# Editing a nanobody against a pentapeptide repeat protein

The target was a pentapeptide repeat protein from Candidatus Collierbacteria.

Target sequence: MVFQTIKDKIFSSPELKGETFKEIKFQSCKFASEEIKFSSFSDCVIDTCDFTTVKMSSVNFENTVFSECKLSWINFSQAQIKNCKFIHCIMEGDTFEKNKLVSIDFSGSNLSSSVFINCDLSNADFTRCDLKRGVFDHSKLIQTILNEADISGTSFENCKVQKTALDIDGFISFGLSKGFVLSKD

Starting nanobody, numbered sequentially: QVQLVESGGGLVQAGGSLKVSCAASGRPVSRLNTAWFRQAPGKEREFVSGIEIDGSTDYADSVKGRFTISRDNTKNTVSLQMDSLKPEDTAVYYCAAAEIRYDDDSYRQPEIYWGQGTQVTVSS

A model of the two together, with the target as the first chain:
Amino acid sequence: MVFQTIKDKIFSSPELKGETFKEIKFQSCKFASEEIKFSSFSDCVIDTCDFTTVKMSSVNFENTVFSECKLSWINFSQAQIKNCKFIHCIMEGDTFEKNKLVSIDFSGSNLSSSVFINCDLSNADFTRCDLKRGVFDHSKLIQTILNEADISGTSFENCKVQKTALDIDGFISFGLSKGFVLSKD
Amino acid sequence: QVQLVESGGGLVQAGGSLKVSCAASGRPVSRLNTAWFRQAPGKEREFVSGIEIDGSTDYADSVKGRFTISRDNTKNTVSLQMDSLKPEDTAVYYCAAAEIRYDDDSYRQPEIYWGQGTQVTVSS
Repeated sequence: MVFQTIKDKIFSSPELKGETFKEIKFQSCKFASEEIKFSSFSDCVIDTCDFTTVKMSSVNFENTVFSECKLSWINFSQAQIKNCKFIHCIMEGDTFEKNKLVSIDFSGSNLSSSVFINCDLSNADFTRCDLKRGVFDHSKLIQTILNEADISGTSFENCKVQKTALDIDGFISFGLSKGFVLSKD
Repeated sequence: QVQLVESGGGLVQAGGSLKVSCAASGRPVSRLNTAWFRQAPGKEREFVSGIEIDGSTDYADSVKGRFTISRDNTKNTVSLQMDSLKPEDTAVYYCAAAEIRYDDDSYRQPEIYWGQGTQVTVSS
């Protein structure tokens, strides 16, 4: 795969409106506190980029990998995310509402205090995520993977849970959150 | 399905005025976030002005105070009044619209539509 590479660029909002980014590698770029709208990213690699507090509306991400990115305090509810990966990203305090996030890979990411309200997270991978104080309320967690995730203080109210994977520590954390205690015999 | 057709382009002298319009079909413009973009020869497409569903407007710095975006729900159009035109405003002007559709399970499906463009030429 041959990518056009954009390296070390600081984007401004006019450069992020009405753009079609296809097959581009963004390396060490800064988008932080800008606005992205009427834009799409397809078949992109976004590596070590800073999106902190970016405002998004009418943005499509398809077949795109975010690796080692700063993606904190972003409202993704008006973005489409399809066939994407967020690998080892910092995503503290993010909001997803009514998003279809089927099979999205969040592996190794810091999603502490992030909110997934009424989302389809079927087959999504949260392996080794920090999910402390997160919210998954009203979400579909069918075959969702939470192995090695820290779910301390995370809410799962009214979720559809079916074959949702937890490791031993995850089961203990969930039980404690519901008022159960481990019995010491 | 939303279709967008621009009109009103043409040749105008520097300092003059021109109005371009975008007719939408398939959805009321009151339910669309709409915007004007332009592309000059040899340049990337750039944002000009937008109007959100709630009526709030935004303008690129290069056109602030000279261009006015408006929406007419009766005619189902979005228009851009361009005053004090400069040769650097010469470009193909594109209308864009975005909407949030919902699937059968009520998950959000953002969609973006583009018109074919109308040429604006400002002679010195």

All structures here were computed, so every effect on binding is a prediction, not a measurement.

## CDR3 and the surface around target Phe38

The first step put valine in place of Asp103 and glycine in place of Pro110, both in CDR3. Asp103 had formed a salt bridge with target Lys100, while Pro110 rested against target Ala79 and Gln80. The pair was predicted to be tolerated, and the starting design remained the template, the best design so far. Val103 found no lasting partner, but Gly110 made a backbone hydrogen bond to target Gln80, perhaps offsetting the lost bridge.

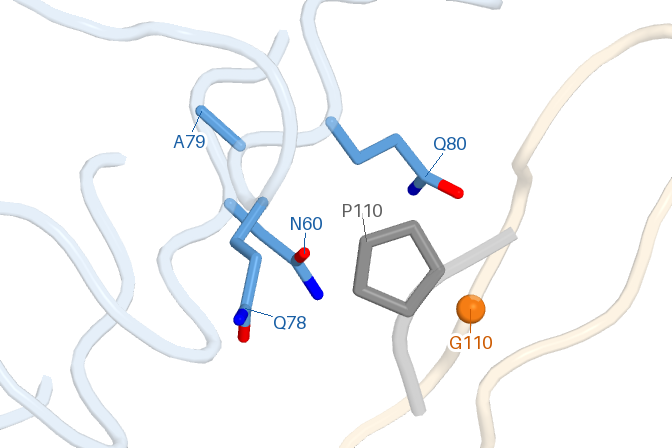
Glycine in place of Pro110 near target Ala79 and Gln80, with the old residue gray, the new one orange and the target blue. These views use one predicted model apiece and draw its polar contacts as dashes; only those that persist from model to model count as bonds in the text.

Next came tryptophan in place of Ala98, a CDR3 residue lying against target Phe38. Predicted binding was far weaker. Tryptophan reached target Phe38 and Ser58, but the nanobody shifted and its framework Phe37 lost contact with target Lys17 and Phe38. The large ring probably did not fit the original pose.

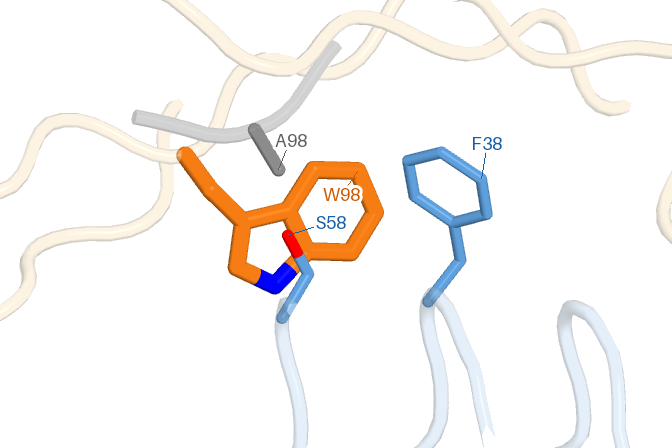
Tryptophan in place of Ala98, with target Phe38 and Ser58.

In CDR1, phenylalanine went in place of Thr34, which only grazed target Phe38. Predicted binding hardly changed, and the edit was not kept. The ring made no more contact than threonine had.

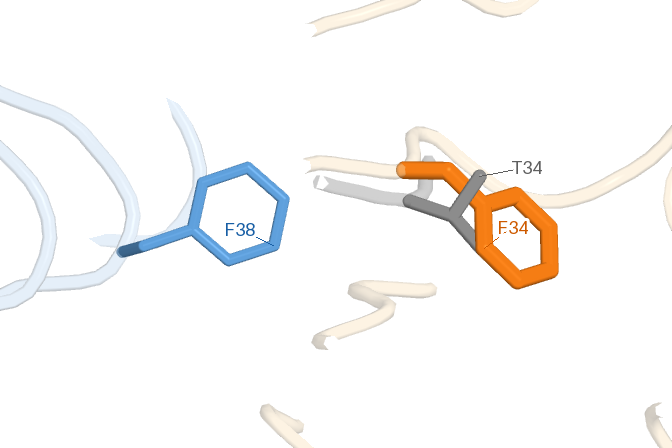
Phenylalanine in place of Thr34, with target Phe38.

The following step combined phenylalanine in place of Asn33 in CDR1 with glutamine in place of Tyr102 in CDR3. The old residues had brushed target Phe38 and Lys98, respectively. The modelled interface deteriorated. Phe33 settled against target Lys37 and Phe38 and Gln102 stayed peripheral, but binder Arg108 lost its hydrogen bond to the backbone of target Ser77. Either edit could have been responsible.

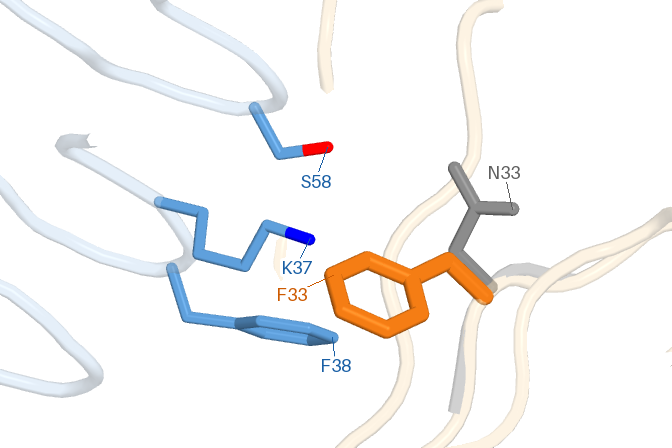
Phenylalanine in place of Asn33, with target Lys37, Phe38 and Ser58.

Asparagine was then tried in place of Thr34, at the fringe of target Phe38. It was predicted to be tolerated but was not adopted. Asn34 was equally marginal. Binder Arg108 again lost its bond to target Ser77, suggesting that this loss alone need not be costly.

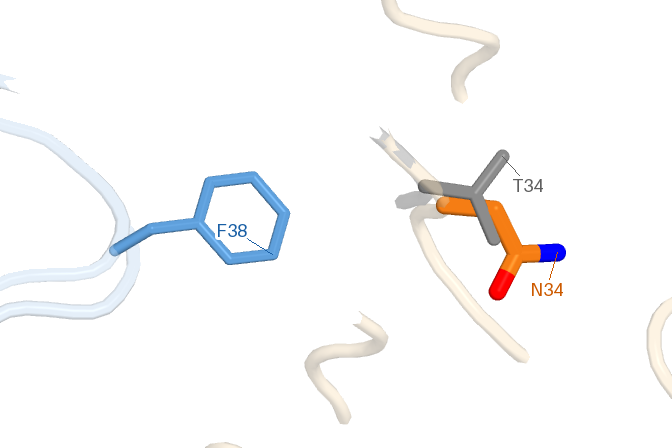
Asparagine in place of Thr34, with target Phe38.

## CDR3 along the target's loops

Lysine in place of Ala97 came with leucine in place of Asp105. The originals had only skimmed target Phe38 and Lys140, respectively. Together the edits were predicted to be damaging. Neither new side chain gained a real contact, and binder Pro110 left target Ala79 while binder Asn33 gained hydrogen bonds. These mixed changes offered no clear explanation.

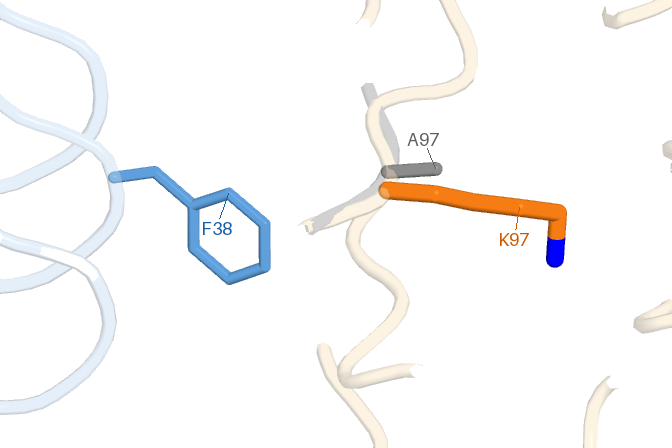
Lysine in place of Ala97, with target Phe38.

Another step put isoleucine in place of Tyr107, whose side chain lay against target Lys98, Cys119 and Asp120. Predicted binding was weaker. Ile107 held no stable contact, and the bridge from binder Asp103 to target Lys100 also disappeared. The shorter, branched side chain probably could not cover the surface that tyrosine had spanned.

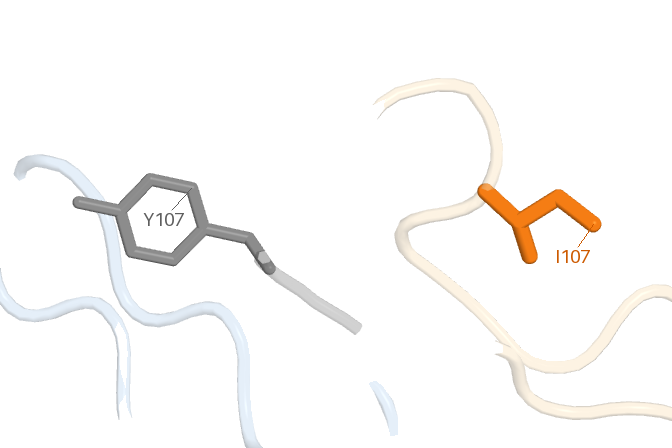
Isoleucine in place of Tyr107, with the old binder laid onto the new pose.

Arginine then went in place of Ser106, which had scarcely met target Lys98. The modelled interface deteriorated, leaving the starting design as the template. Arg106 did form a hydrogen bond to the backbone of target His138, so the contacts did not explain the decline. Added positive charge may have suited this lysine-rich region poorly.

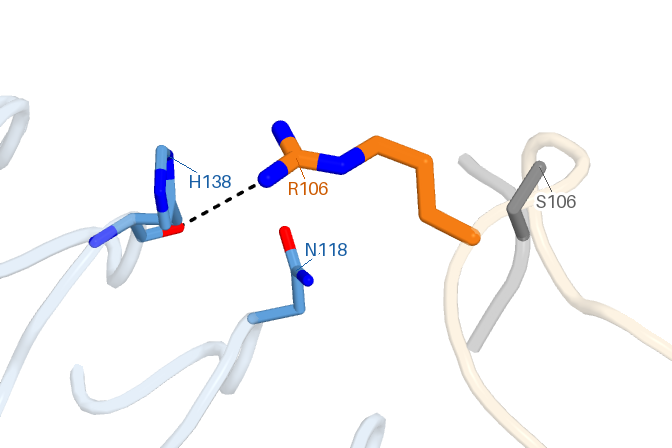
Arginine in place of Ser106, with target Asn118 and His138.

The next edit was isoleucine in place of Pro110, which sat against target Ala79 and Gln80. Predicted binding was stronger, and this design became the template. Ile110 kept those contacts, extended to target Gln78 and made a backbone hydrogen bond to Gln80. Elsewhere, binder Asp58 gained a salt bridge with target Lys37. Replacing proline frees a backbone NH, but glycine had made a similar bond without a net gain, albeit alongside another edit. Isoleucine's larger nonpolar surface therefore probably contributed.

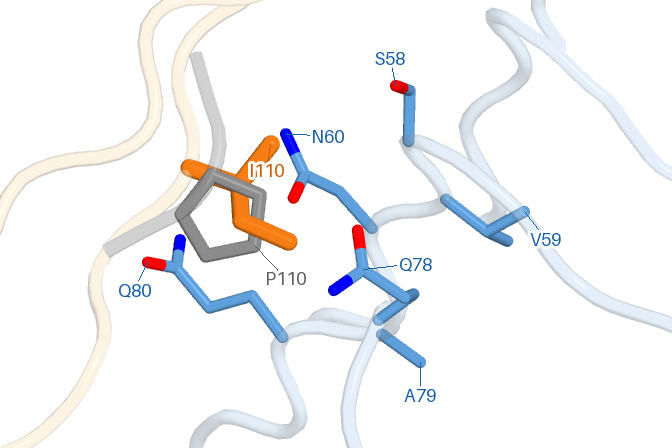
Isoleucine in place of Pro110, with target Ser58, Gln78, Ala79 and Gln80.

## CDR3 around target Lys98 and Lys100

On this template, aspartate went in place of Tyr102 and glycine in place of Ser106. Tyr102 now leaned on target Lys98, which Ser106 only brushed. The pair was predicted to be advantageous, and both edits were carried forward. Asp102 formed a salt bridge with that lysine, while Gly106 stayed peripheral. The charge pairing plausibly outweighed the loss of a bridge between binder Asp105 and target Lys140, and the approach of binder Arg108's positive charge to Lys98. Glycine's flexibility may also have helped.

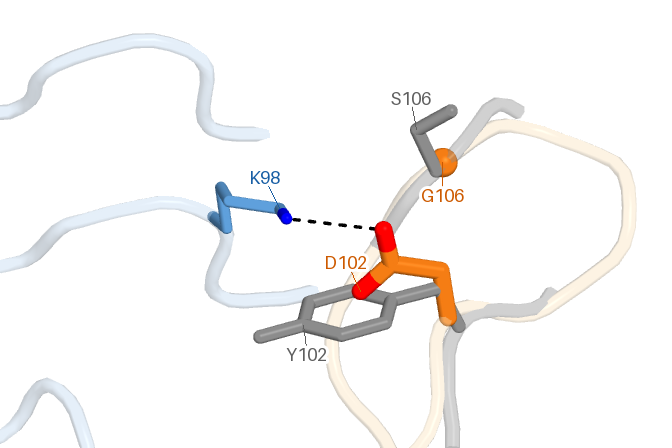
Aspartate in place of Tyr102 and glycine in place of Ser106, with target Lys98.

Serine then returned in place of Gly106, and proline in place of Ile110. Gly106 had grazed target Lys98, while Ile110 covered target Ser58, Gln78, Ala79 and Gln80. The modelled interface deteriorated sharply. Ser106 had no lasting contact, and Pro110 touched only Gln80, without the backbone hydrogen bond. Binder Asp102 and Asp103 both lost their salt bridges, suggesting that these charges helped only when the rest of the loop positioned them.

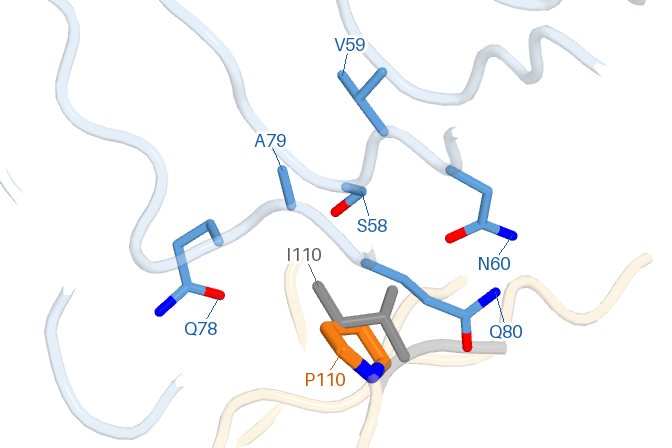
Proline in place of Ile110, with target Ser58, Gln78, Ala79 and Gln80.

Tryptophan in place of Asp102 was paired with leucine in place of Tyr107. The aspartate had bridged to target Lys98, and the tyrosine had spanned target Lys98, Lys100, Cys119 and Asp120. Predicted binding was much weaker. Leu107 retained those neighbours, but Trp102 hardly reached Lys98. The missing salt bridge was a likely cause, although leucine may also have been a poor substitute for the ring.

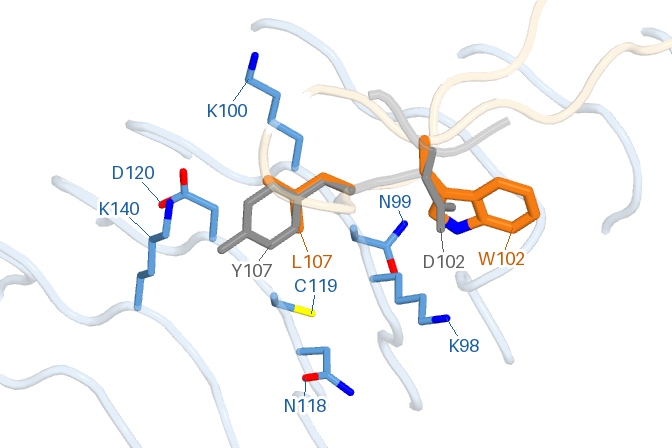
Tryptophan in place of Asp102 and leucine in place of Tyr107, with target Lys98, Lys100, Cys119 and Asp120.

Glutamate was next tried in place of Asp105, which had no consistent partner in this template. The edit was predicted to be tolerated, and the template stayed unchanged. The longer side chain formed a salt bridge with target Lys100, perhaps adding little because binder Asp103 already paired with it.

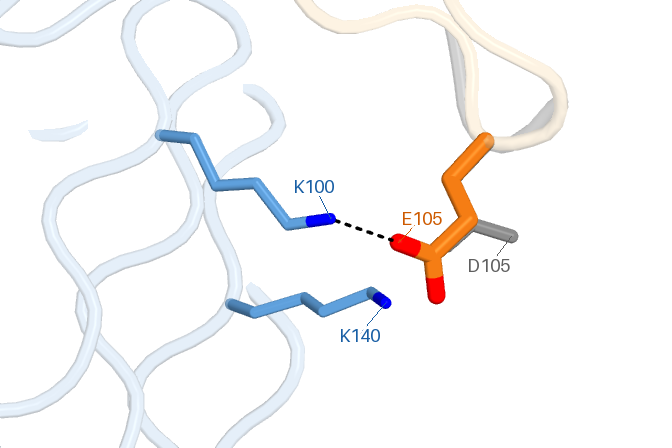
Glutamate in place of Asp105, with target Lys100 and Lys140.

## CDR1, CDR2 and their neighbours

In CDR1, glycine went in place of Arg31, which made no sustained contact with the target. Predicted binding stayed level, and arginine was retained. Gly31 was equally uninvolved, consistent with a position outside the interface.

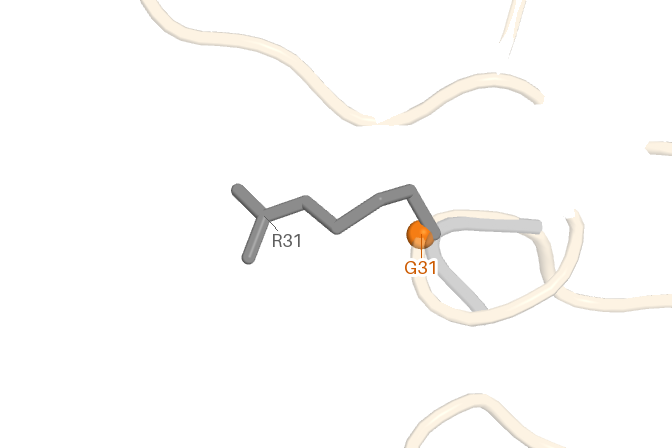
Glycine in place of Arg31.

Tryptophan in place of Asp58 in CDR2 came with glutamine in place of Asp102 in CDR3. Asp58 had bridged to target Lys17 and Lys37, close to the like-charged target Glu35, while Asp102 paired with target Lys98. The step was predicted to be severely damaging. Trp58 merely rested against Lys37, Gln102 scarcely reached Lys98, and binder Glu52 lost its hydrogen bond to target Ser57. Losing the salt bridges probably outweighed any relief from repulsion, though neither edit was tested alone.

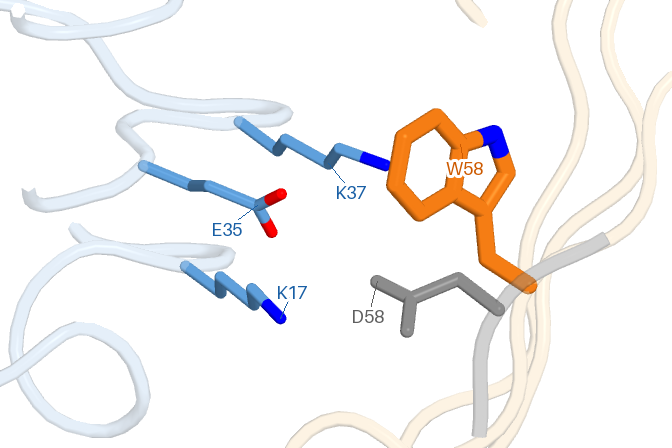
Tryptophan in place of Asp58, with target Lys17, Glu35 and Lys37.

Isoleucine then went in place of Thr34, and aspartate in place of Glu99 in CDR3. Thr34 still skimmed target Phe38, and Glu99 had no regular partner. The modelled interface held steady, and neither edit was kept. Both replacements remained as uninvolved as the originals.

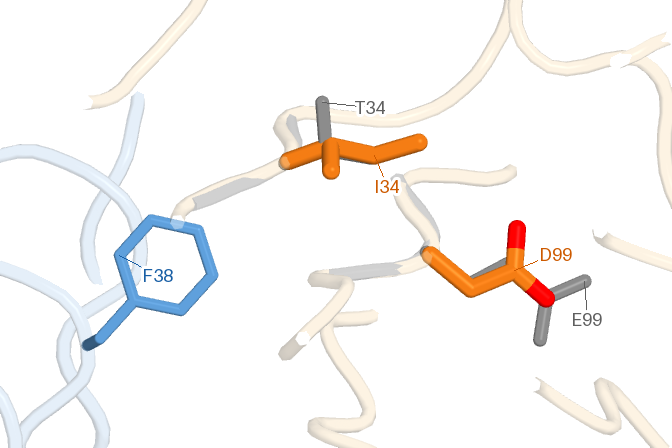
Isoleucine in place of Thr34 and aspartate in place of Glu99, with target Phe38.

## The whole interface

The best design carried aspartate in place of Tyr102, glycine in place of Ser106 and isoleucine in place of Pro110. Its predicted binding was far stronger than the starting nanobody's, and its interface was modelled with confidence.

Final sequence: QVQLVESGGGLVQAGGSLKVSCAASGRPVSRLNTAWFRQAPGKEREFVSGIEIDGSTDYADSVKGRFTISRDNTKNTVSLQMDSLKPEDTAVYYCAAAEIRDDDDGYRQIEIYWGQGTQVTVSS

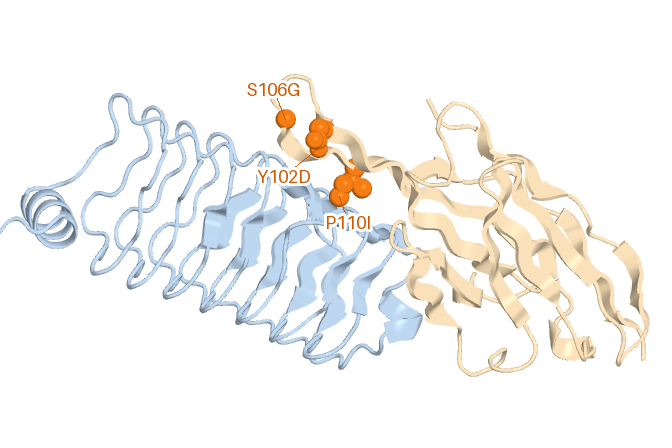
The final complex, with the target pale blue, the binder pale orange and the changed side chains as orange spheres.

The predictions favored acidic side chains facing the target's lysines: binder Glu52 and Asp58 around Lys37 and Lys17, Asp102 at Lys98, and Asp103 at Lys100. They also favored isoleucine at binder position 110, offering both nonpolar surface and a backbone hydrogen bond to target Gln80, and tyrosine at 107 against target Cys119 and Asp120. Target Phe38 was accommodated by the binder's small Ala35, Ala96 and Ala98, together with Phe37 and Ile112.

The models argued against a bulky ring at binder position 98, arginine at 106, isoleucine at 107 and proline at 110, as well as the paired edits that removed Asp58 or Asp102. Edits at binder positions 31, 34 and 99 made little predicted difference.